The target is a DUF1858 domain-containing protein from Bacillota: MDFMNTPEQFAHIPKDILRDRRMTLAAKGLYSVICTFGPDSPVSITAVAELLGLPVEEIDLIWDEMVSFMRLKEKEEELFRAMAEMQQELGGSQN

The starting binder is an antibody Fv: VH: QVQLLESGAELARPGASVKLSCKASGYTFTDYMIQWVRQRPGQGLEWIGAIMLSSGETRYSQKFKGKATLTADTSSSTASMQLSSLASEDSAVYYCARRQRALRYWGQGTSVTVSS VL: DIQMTQSPSSLSASLGGKVTITCKANQDILFRLAWYQHKPGKGPRLLIYYGDDLESGISSRFSGSGSGRDYSFSISNLEPEDAATYYCLQTYGYPLTFGGGTKLEIK

A model of the two together, with the target as the first chain:
Amino acid sequence: MDFMNTPEQFAHIPKDILRDRRMTLAAKGLYSVICTFGPDSPVSITAVAELLGLPVEEIDLIWDEMVSFMRLKEKEEELFRAMAEMQQELGGSQN
Amino acid sequence: QVQLLESGAELARPGASVKLSCKASGYTFTDYMIQWVRQRPGQGLEWIGAIMLSSGETRYSQKFKGKATLTADTSSSTASMQLSSLASEDSAVYYCARRQRALRYWGQGTSVTVSS
Amino acid sequence: DIQMTQSPSSLSASLGGKVTITCKANQDILFRLAWYQHKPGKGPRLLIYYGDDLESGISSRFSGSGSGRDYSFSISNLEPEDAATYYCLQTYGYPLTFGGGTKLEIK
Repeated sequence: MDFMNTPEQFAHIPKDILRDRRMTLAAKGLYSVICTFGPDSPVSITAVAELLGLPVEEIDLIWDEMVSFMRLKEKEEELFRAMAEMQQELGGSQN
Repeated sequence: QVQLLESGAELARPGASVKLSCKASGYTFTDYMIQWVRQRPGQGLEWIGAIMLSSGETRYSQKFKGKATLTADTSSSTASMQLSSLASEDSAVYYCARRQRALRYWGQGTSVTVSS
Repeated sequence: DIQMTQSPSSLSASLGGKVTITCKANQDILFRLAWYQHKPGKGPRLLIYYGDDLESGISSRFSGSGSGRDYSFSISNLEPEDAATYYCLQTYGYPLTFGGGTKLEIK
């Protein structure tokens, strides 16, 4: 099976999100679907449920997992950046 | 405006059954599950179970299996809980709630009193 | 089942003060934790979800923090209306489980 590689038919998805073992496959799938929405396309639970042909109830549960995980990733990135800045200030450039 | 309106207080004898209702308004009833929580006098909140409205699938806390039966009527936008084989320890306030991220919307509570 | 340990079980504080309540889960719940205010005769009221997100219409005097297994909830600038029982709820997995509750009294 060949995939056509045209910019209009593809979305970019962060590898670290899809590779994190703490998120279920269903939530990774939902995240990927949301990444296909353009900046001018509003994203809602009902819009995604209609797009996928799934009950809103099911999307809502997966949405909850996805959002809570994205909040966790934000916290981890903030901590990592703060620690890296501290390490750089303490170490300096005189290696 | 999401609202959950629960049925009125129940007084029952030991061994009887009661059916509590929770009428939903302000949203598409089948889009969100309904969950049930109780509080016995002087005790904390306890989760009882939930019903998926799109399918009718139910989940129960182990403690309430065989005690509580969850149903729903989509034509009247009403979720119900039947409590069977009532005993004094079933006397409590029972709440229905709707999930959106958390249990965001709550009914006002239904008091059930079991006495001889 | 996920167990939630809430402390303290009761608390007394002065108007204008600040209080902090904690909940600890027996496993990582990945921010899936909510905080509720409960007053007699009323349904519980959602204050905080996802560990630290303030519910719409709730005063910013209420706040949450934490991660993993350990979560905290605070009320600043205490008002008389804050006298209530407060509960955490984990929403990570079924069955949903509440903390044991904290009864707050205002002196």

The site is mostly helical. Target Glu57, Asp60, Asp64 and Glu65 form an acidic stretch around Leu61, while Arg71 and Lys75 form a basic patch beside Leu72. VH covers the Glu57 end, VL covers the basic end, and both reach Asp64. Residues are numbered sequentially along each chain, not by an antibody scheme. All structures and outcomes here are computed, not measured.

## VH Arg101→Tyr

Arg101→Tyr, in CDR-H3, ranks far worse than the starting design, which remains the current lead. The arginine only grazes target Asp64, yet with tyrosine the complex cannot be modelled reliably. So slight a contact does not explain the loss, although a positive charge may suit the acidic surroundings better than a bulky ring.

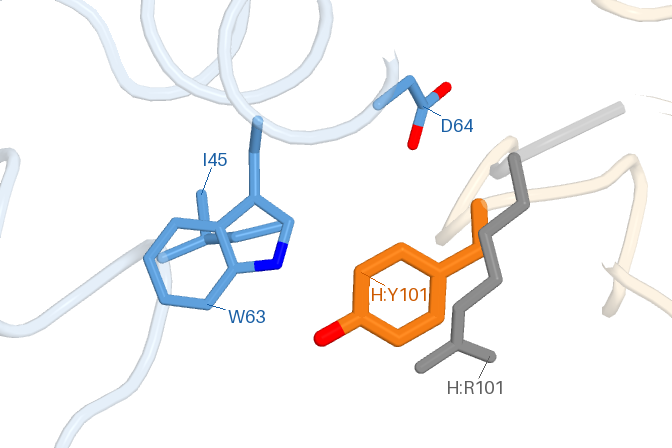
VH Arg101→Tyr near target Ile45, Trp63 and Asp64, with the old side chain gray, the new one orange and target residues blue. The close-ups each come from a single predicted structure, whose polar contacts are dashed; the discussion ignores those that don't recur across predictions.

## VH Tyr32→Leu

In CDR-H1, Tyr32→Leu brings a large predicted loss. Tyrosine rests against target Asp60, whereas the mutant has no dependable docking position. Branched leucine may be a poor replacement for the flat ring and its polar hydroxyl.

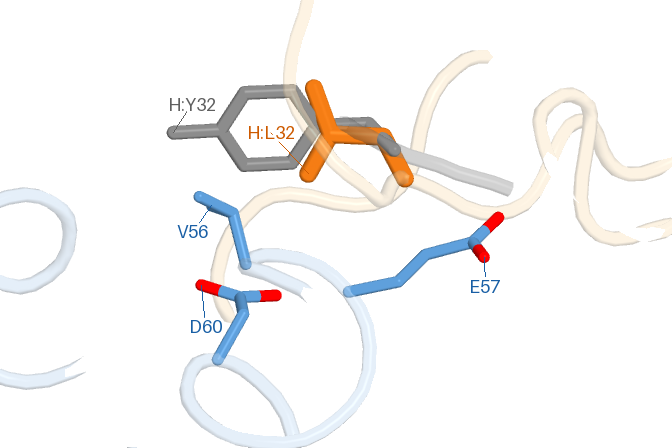
VH Tyr32→Leu laid onto the earlier pose, with target Val56, Glu57 and Asp60.

## VH Arg101→Lys

Arg101→Lys ranks about level with the current lead and is not kept. Lysine brushes target Asp64 just as arginine does. Set beside the tyrosine mutant, this suggests that a flexible, positive side chain matters more here than arginine's particular shape.

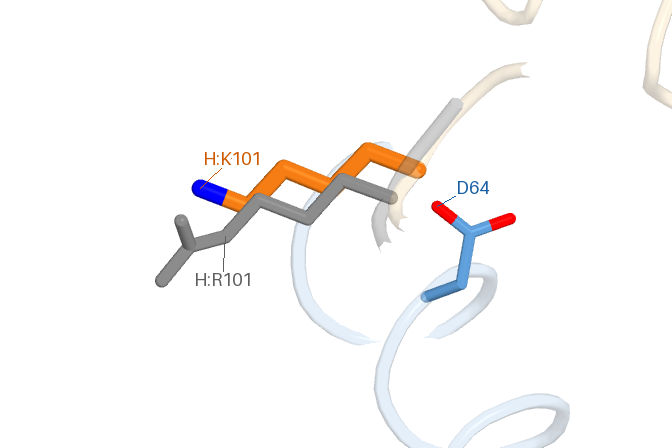
VH Arg101→Lys beside target Asp64.

## VH Gln100→Arg

The CDR-H3 substitution Gln100→Arg is predicted to improve binding, and this mutant becomes the current lead. Neither residue holds a persistent target contact in this comparison, so direct contacts do not account for the gain. Added positive charge may attract the acidic stretch from a distance.

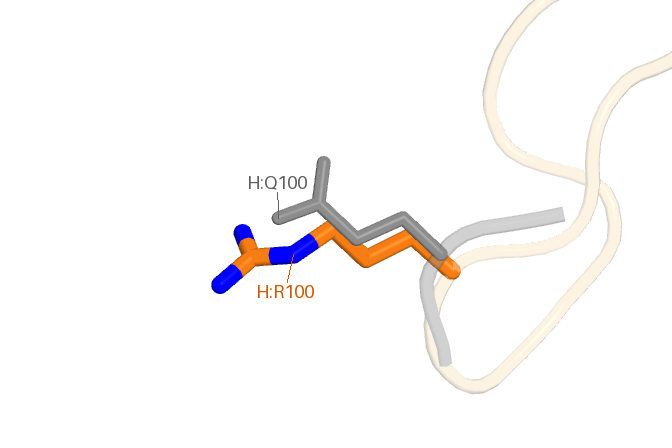
VH Gln100→Arg, with no target residue close enough to draw.

## VH Tyr32→Asn

Tyr32→Asn ranks far lower than the current lead. The ring that lies against target Asp60 is removed, and no reliable complex emerges. Since neither hydrophobic leucine nor polar asparagine can stand in, the position probably depends on tyrosine's size or aromatic face.

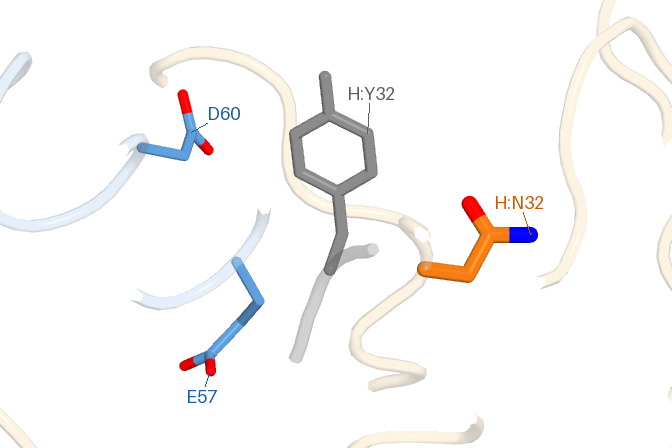
VH Tyr32→Asn with target Glu57 and Asp60.

## VL Tyr50→Asn

The predicted effect of Tyr50→Asn, in CDR-L2, is strongly negative. Tyrosine hydrogen-bonds to the side chain and backbone of target Asp64 and lies across Asp64, Val67 and Ser68. Asparagine instead has only a backbone hydrogen bond with target Arg71.

Other contacts shift as well. VH Arg101 gains a salt bridge to target Asp64, and VL Arg32 settles against the same residue. However, VH Met33 leaves target Leu61, and VH Met52 and Leu53 lose contacts with target Glu57. The ring appears to help seat the whole Fv.

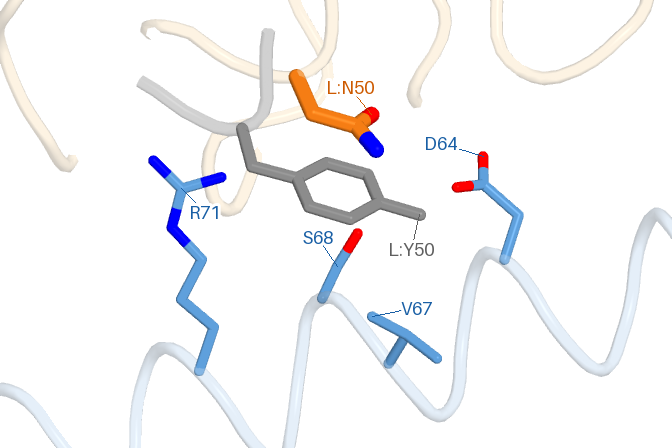
VL Tyr50→Asn with target Asp64, Val67, Ser68 and Arg71.

## VH Met33→Ala

Met33→Ala, in CDR-H1, is predicted to impair binding. Methionine covers target Glu57 and Leu61 and makes a backbone hydrogen bond to Glu57, while alanine scarcely reaches Glu57. VL Leu30 also parts from target Arg22 and Leu72, and VL Tyr50 loses its bond to the target Asp64 backbone. The long nonpolar side chain probably fills space that a methyl group cannot.

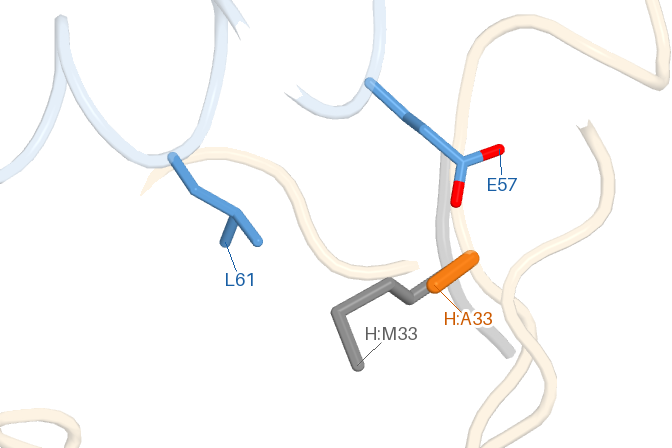
VH Met33→Ala with target Glu57 and Leu61.

## VH Arg99→Met

With Arg99→Met in CDR-H3, the design ranks far worse. Arginine both lies against target Leu61 and forms a salt bridge with Asp64. Methionine does neither and merely skims target Asp60, while the VL Tyr50 bond to the target backbone again disappears. Length without charge seems insufficient here.

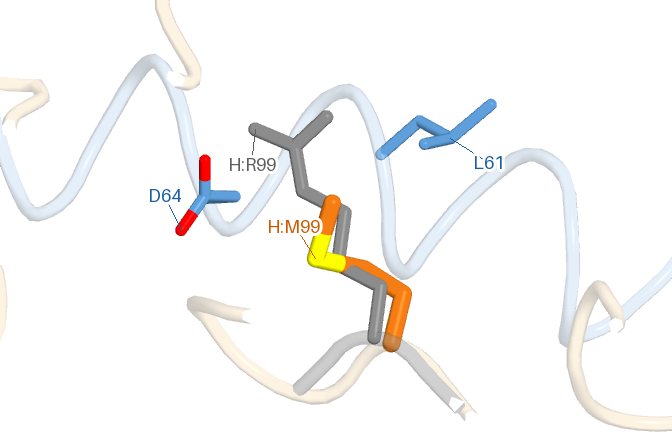
VH Arg99→Met with target Leu61 and Asp64.

## VL Asp53→Gly

Asp53→Gly, in CDR-L2, leaves the ranking essentially unchanged and is not adopted. A salt bridge to target Arg71 dwindles to a marginal contact, and VL Tyr50 loses its bond to the target backbone. The bridge may be dispensable because neighboring VL Asp52 also pairs with target Arg71.

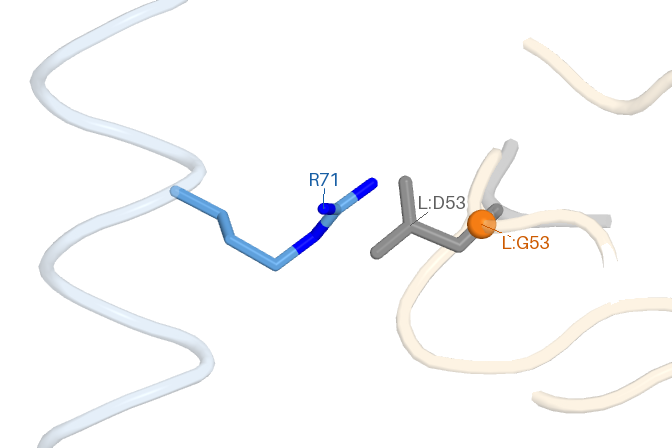
VL Asp53→Gly beside target Arg71.

## VL Arg32→Trp

The CDR-L1 mutant Arg32→Trp ranks far lower. In the current lead, this arginine forms a salt bridge with target Asp64 and runs along Glu65 and Ser68. With tryptophan, the Fv cannot be placed with confidence. Lost charge, added bulk or both could be responsible.

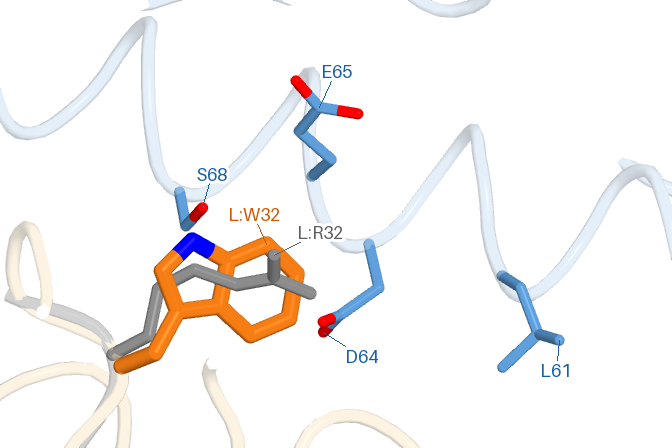
VL Arg32→Trp laid onto the earlier pose, with target Leu61, Asp64, Glu65 and Ser68.

## VH Ile34→Met

Ile34→Met, in CDR-H1, has a neutral predicted effect, so the current lead stands. Neither side chain consistently meets the target. That may be why this position tolerates a hydrophobic exchange despite directly following the sensitive VH Tyr32 and Met33.

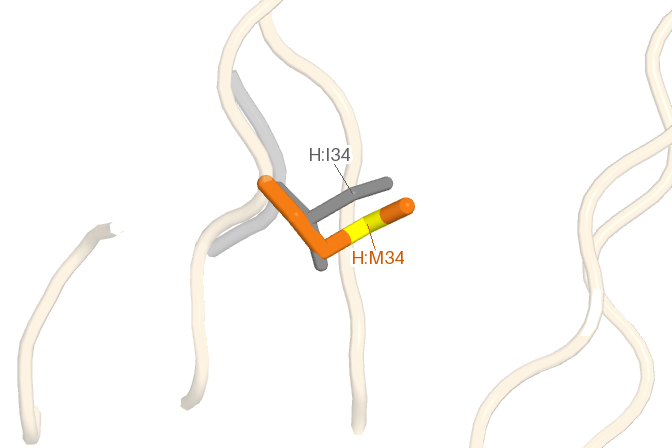
VH Ile34→Met, with no target residue near enough to show.

## VL Phe31→Leu

Phe31→Leu, in CDR-L1, ranks higher and joins VH Arg100 in the current lead. Just before the substitution, phenylalanine rests only on target Lys75, whereas leucine reaches Arg71, Leu72 and Lys75. The smaller side chain may fit better against Leu72 and the nonpolar stems of the two basic residues. Phenylalanine touches all three in the starting design, however, so this explanation is tentative.

VL Tyr50 loses its bond to the target Asp64 backbone here too, which suggests that this bond is not decisive.

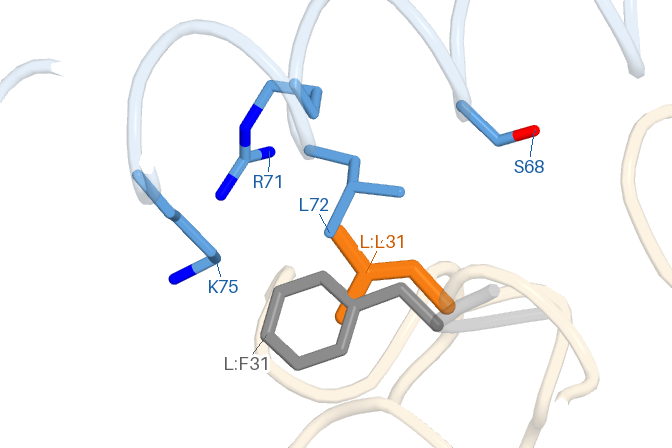
VL Phe31→Leu with target Ser68, Arg71, Leu72 and Lys75.

## VH Ser54→Thr

In CDR-H2, Ser54→Thr ranks about the same as the current lead and is not carried forward. Both residues touch target Pro55 and hydrogen-bond to Glu57 through backbone and side chain. Threonine adds packing against Glu57, but VH Met33 loses its backbone bond to that residue. The shared hydroxyl probably preserves what matters.

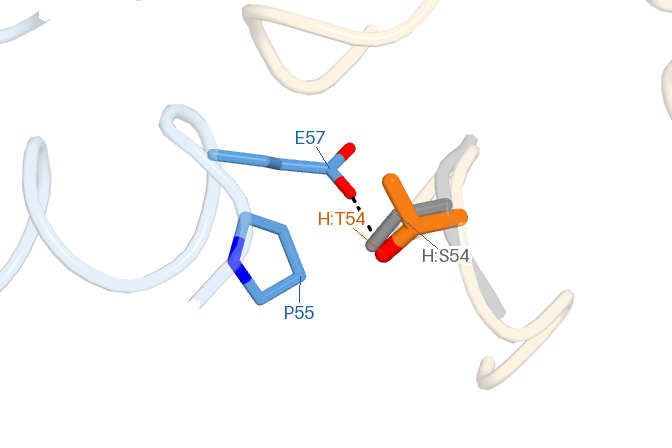
VH Ser54→Thr with target Pro55 and Glu57.

## VH Ile51→Val

Ile51→Val, also in CDR-H2, gives neither a predicted gain nor a loss, and isoleucine stays. Both residues make only glancing contact with target Glu57, so removing one carbon presumably changes little at the interface.

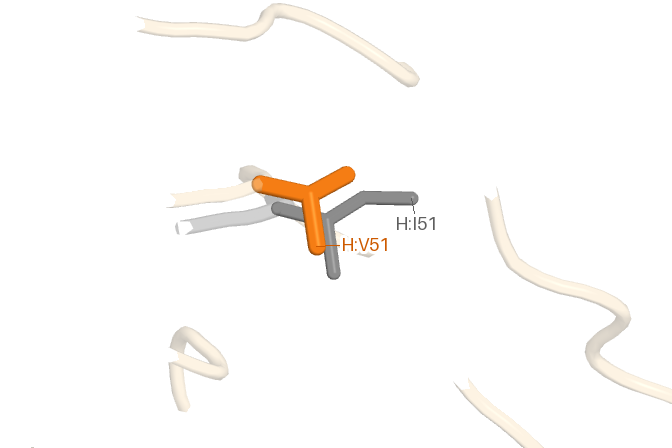
VH Ile51→Val, with no target residue close enough to draw.

## VH Met52→Phe

The CDR-H2 mutant Met52→Phe ranks alongside the current lead without replacing it. Phenylalanine lies against target Glu57 and Leu61, as methionine does. This surface seems to accept either a flexible or an aromatic hydrophobic group.

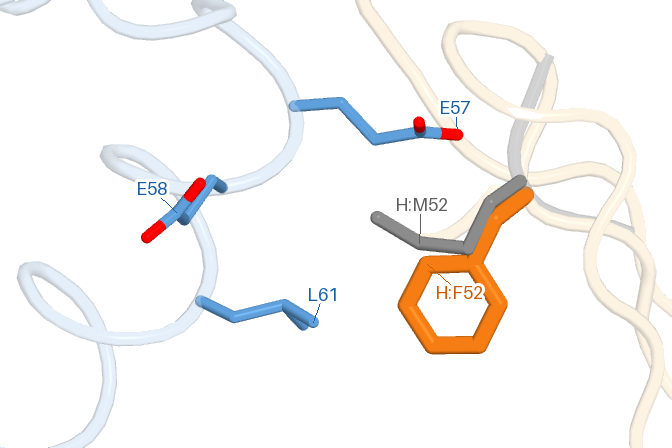
VH Met52→Phe with target Glu57, Glu58 and Leu61.

## VL Arg32→Tyr

Arg32→Tyr is predicted to impair binding severely. Arginine pairs with target Asp64 and contacts Glu65 and Ser68, while the mutant yields no trustworthy model of the complex. Tyrosine and tryptophan can both donate a hydrogen bond, so their shared outcome points to a need for arginine's charge or flexible reach.

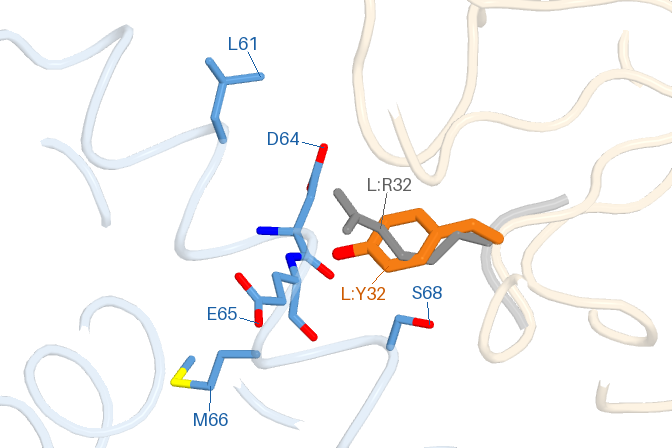
VL Arg32→Tyr with target Leu61, Asp64, Glu65, Met66 and Ser68.

## The resulting design

The best design carries VH Gln100→Arg + VL Phe31→Leu: VH: QVQLLESGAELARPGASVKLSCKASGYTFTDYMIQWVRQRPGQGLEWIGAIMLSSGETRYSQKFKGKATLTADTSSSTASMQLSSLASEDSAVYYCARRRRALRYWGQGTSVTVSS VL: DIQMTQSPSSLSASLGGKVTITCKANQDILLRLAWYQHKPGKGPRLLIYYGDDLESGISSRFSGSGSGRDYSFSISNLEPEDAATYYCLQTYGYPLTFGGGTKLEIK

It ranks far better than the starting design, and its interface is predicted with moderate confidence. In this model, VH Arg100 forms a salt bridge with target Asp60. That contact is not steady when the substitution first enters, but it fits the idea that charge underlies the gain.

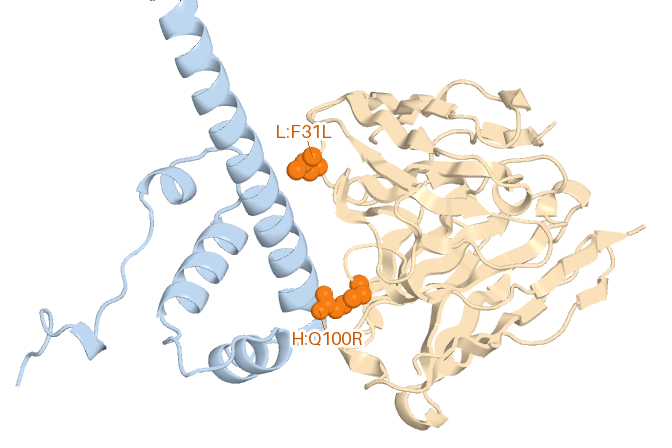
The final complex, with the target pale blue, the binder pale orange and the side chains of VH Arg100 and VL Leu31 as orange spheres.

Along the acidic stretch, the predictions favor long, positive side chains: VH Arg99 and VL Arg32 at target Asp64, VH Arg100 near target Asp60, and arginine or lysine at VH position 101. They also favor two aromatic rings, VH Tyr32 against target Asp60 and VL Tyr50 across target Asp64, Val67 and Ser68.

Around target Glu57 and Leu61, the favored arrangement combines backbone hydrogen bonds from CDR-H1 and CDR-H2, a small hydroxyl-bearing residue at VH position 54, and sizeable hydrophobic side chains at VH positions 33 and 52. At the basic patch, leucine is preferred to phenylalanine at VL position 31. VL Asp52 pairs with target Arg71 and Lys75, while the second acid, VL Asp53, appears optional.

The substitutions to avoid, by these predictions, are those that trade the charge at VH Arg99, VH Arg101 or VL Arg32 for a hydrophobic or aromatic group, and those that shrink VH Tyr32, VH Met33 or VL Tyr50.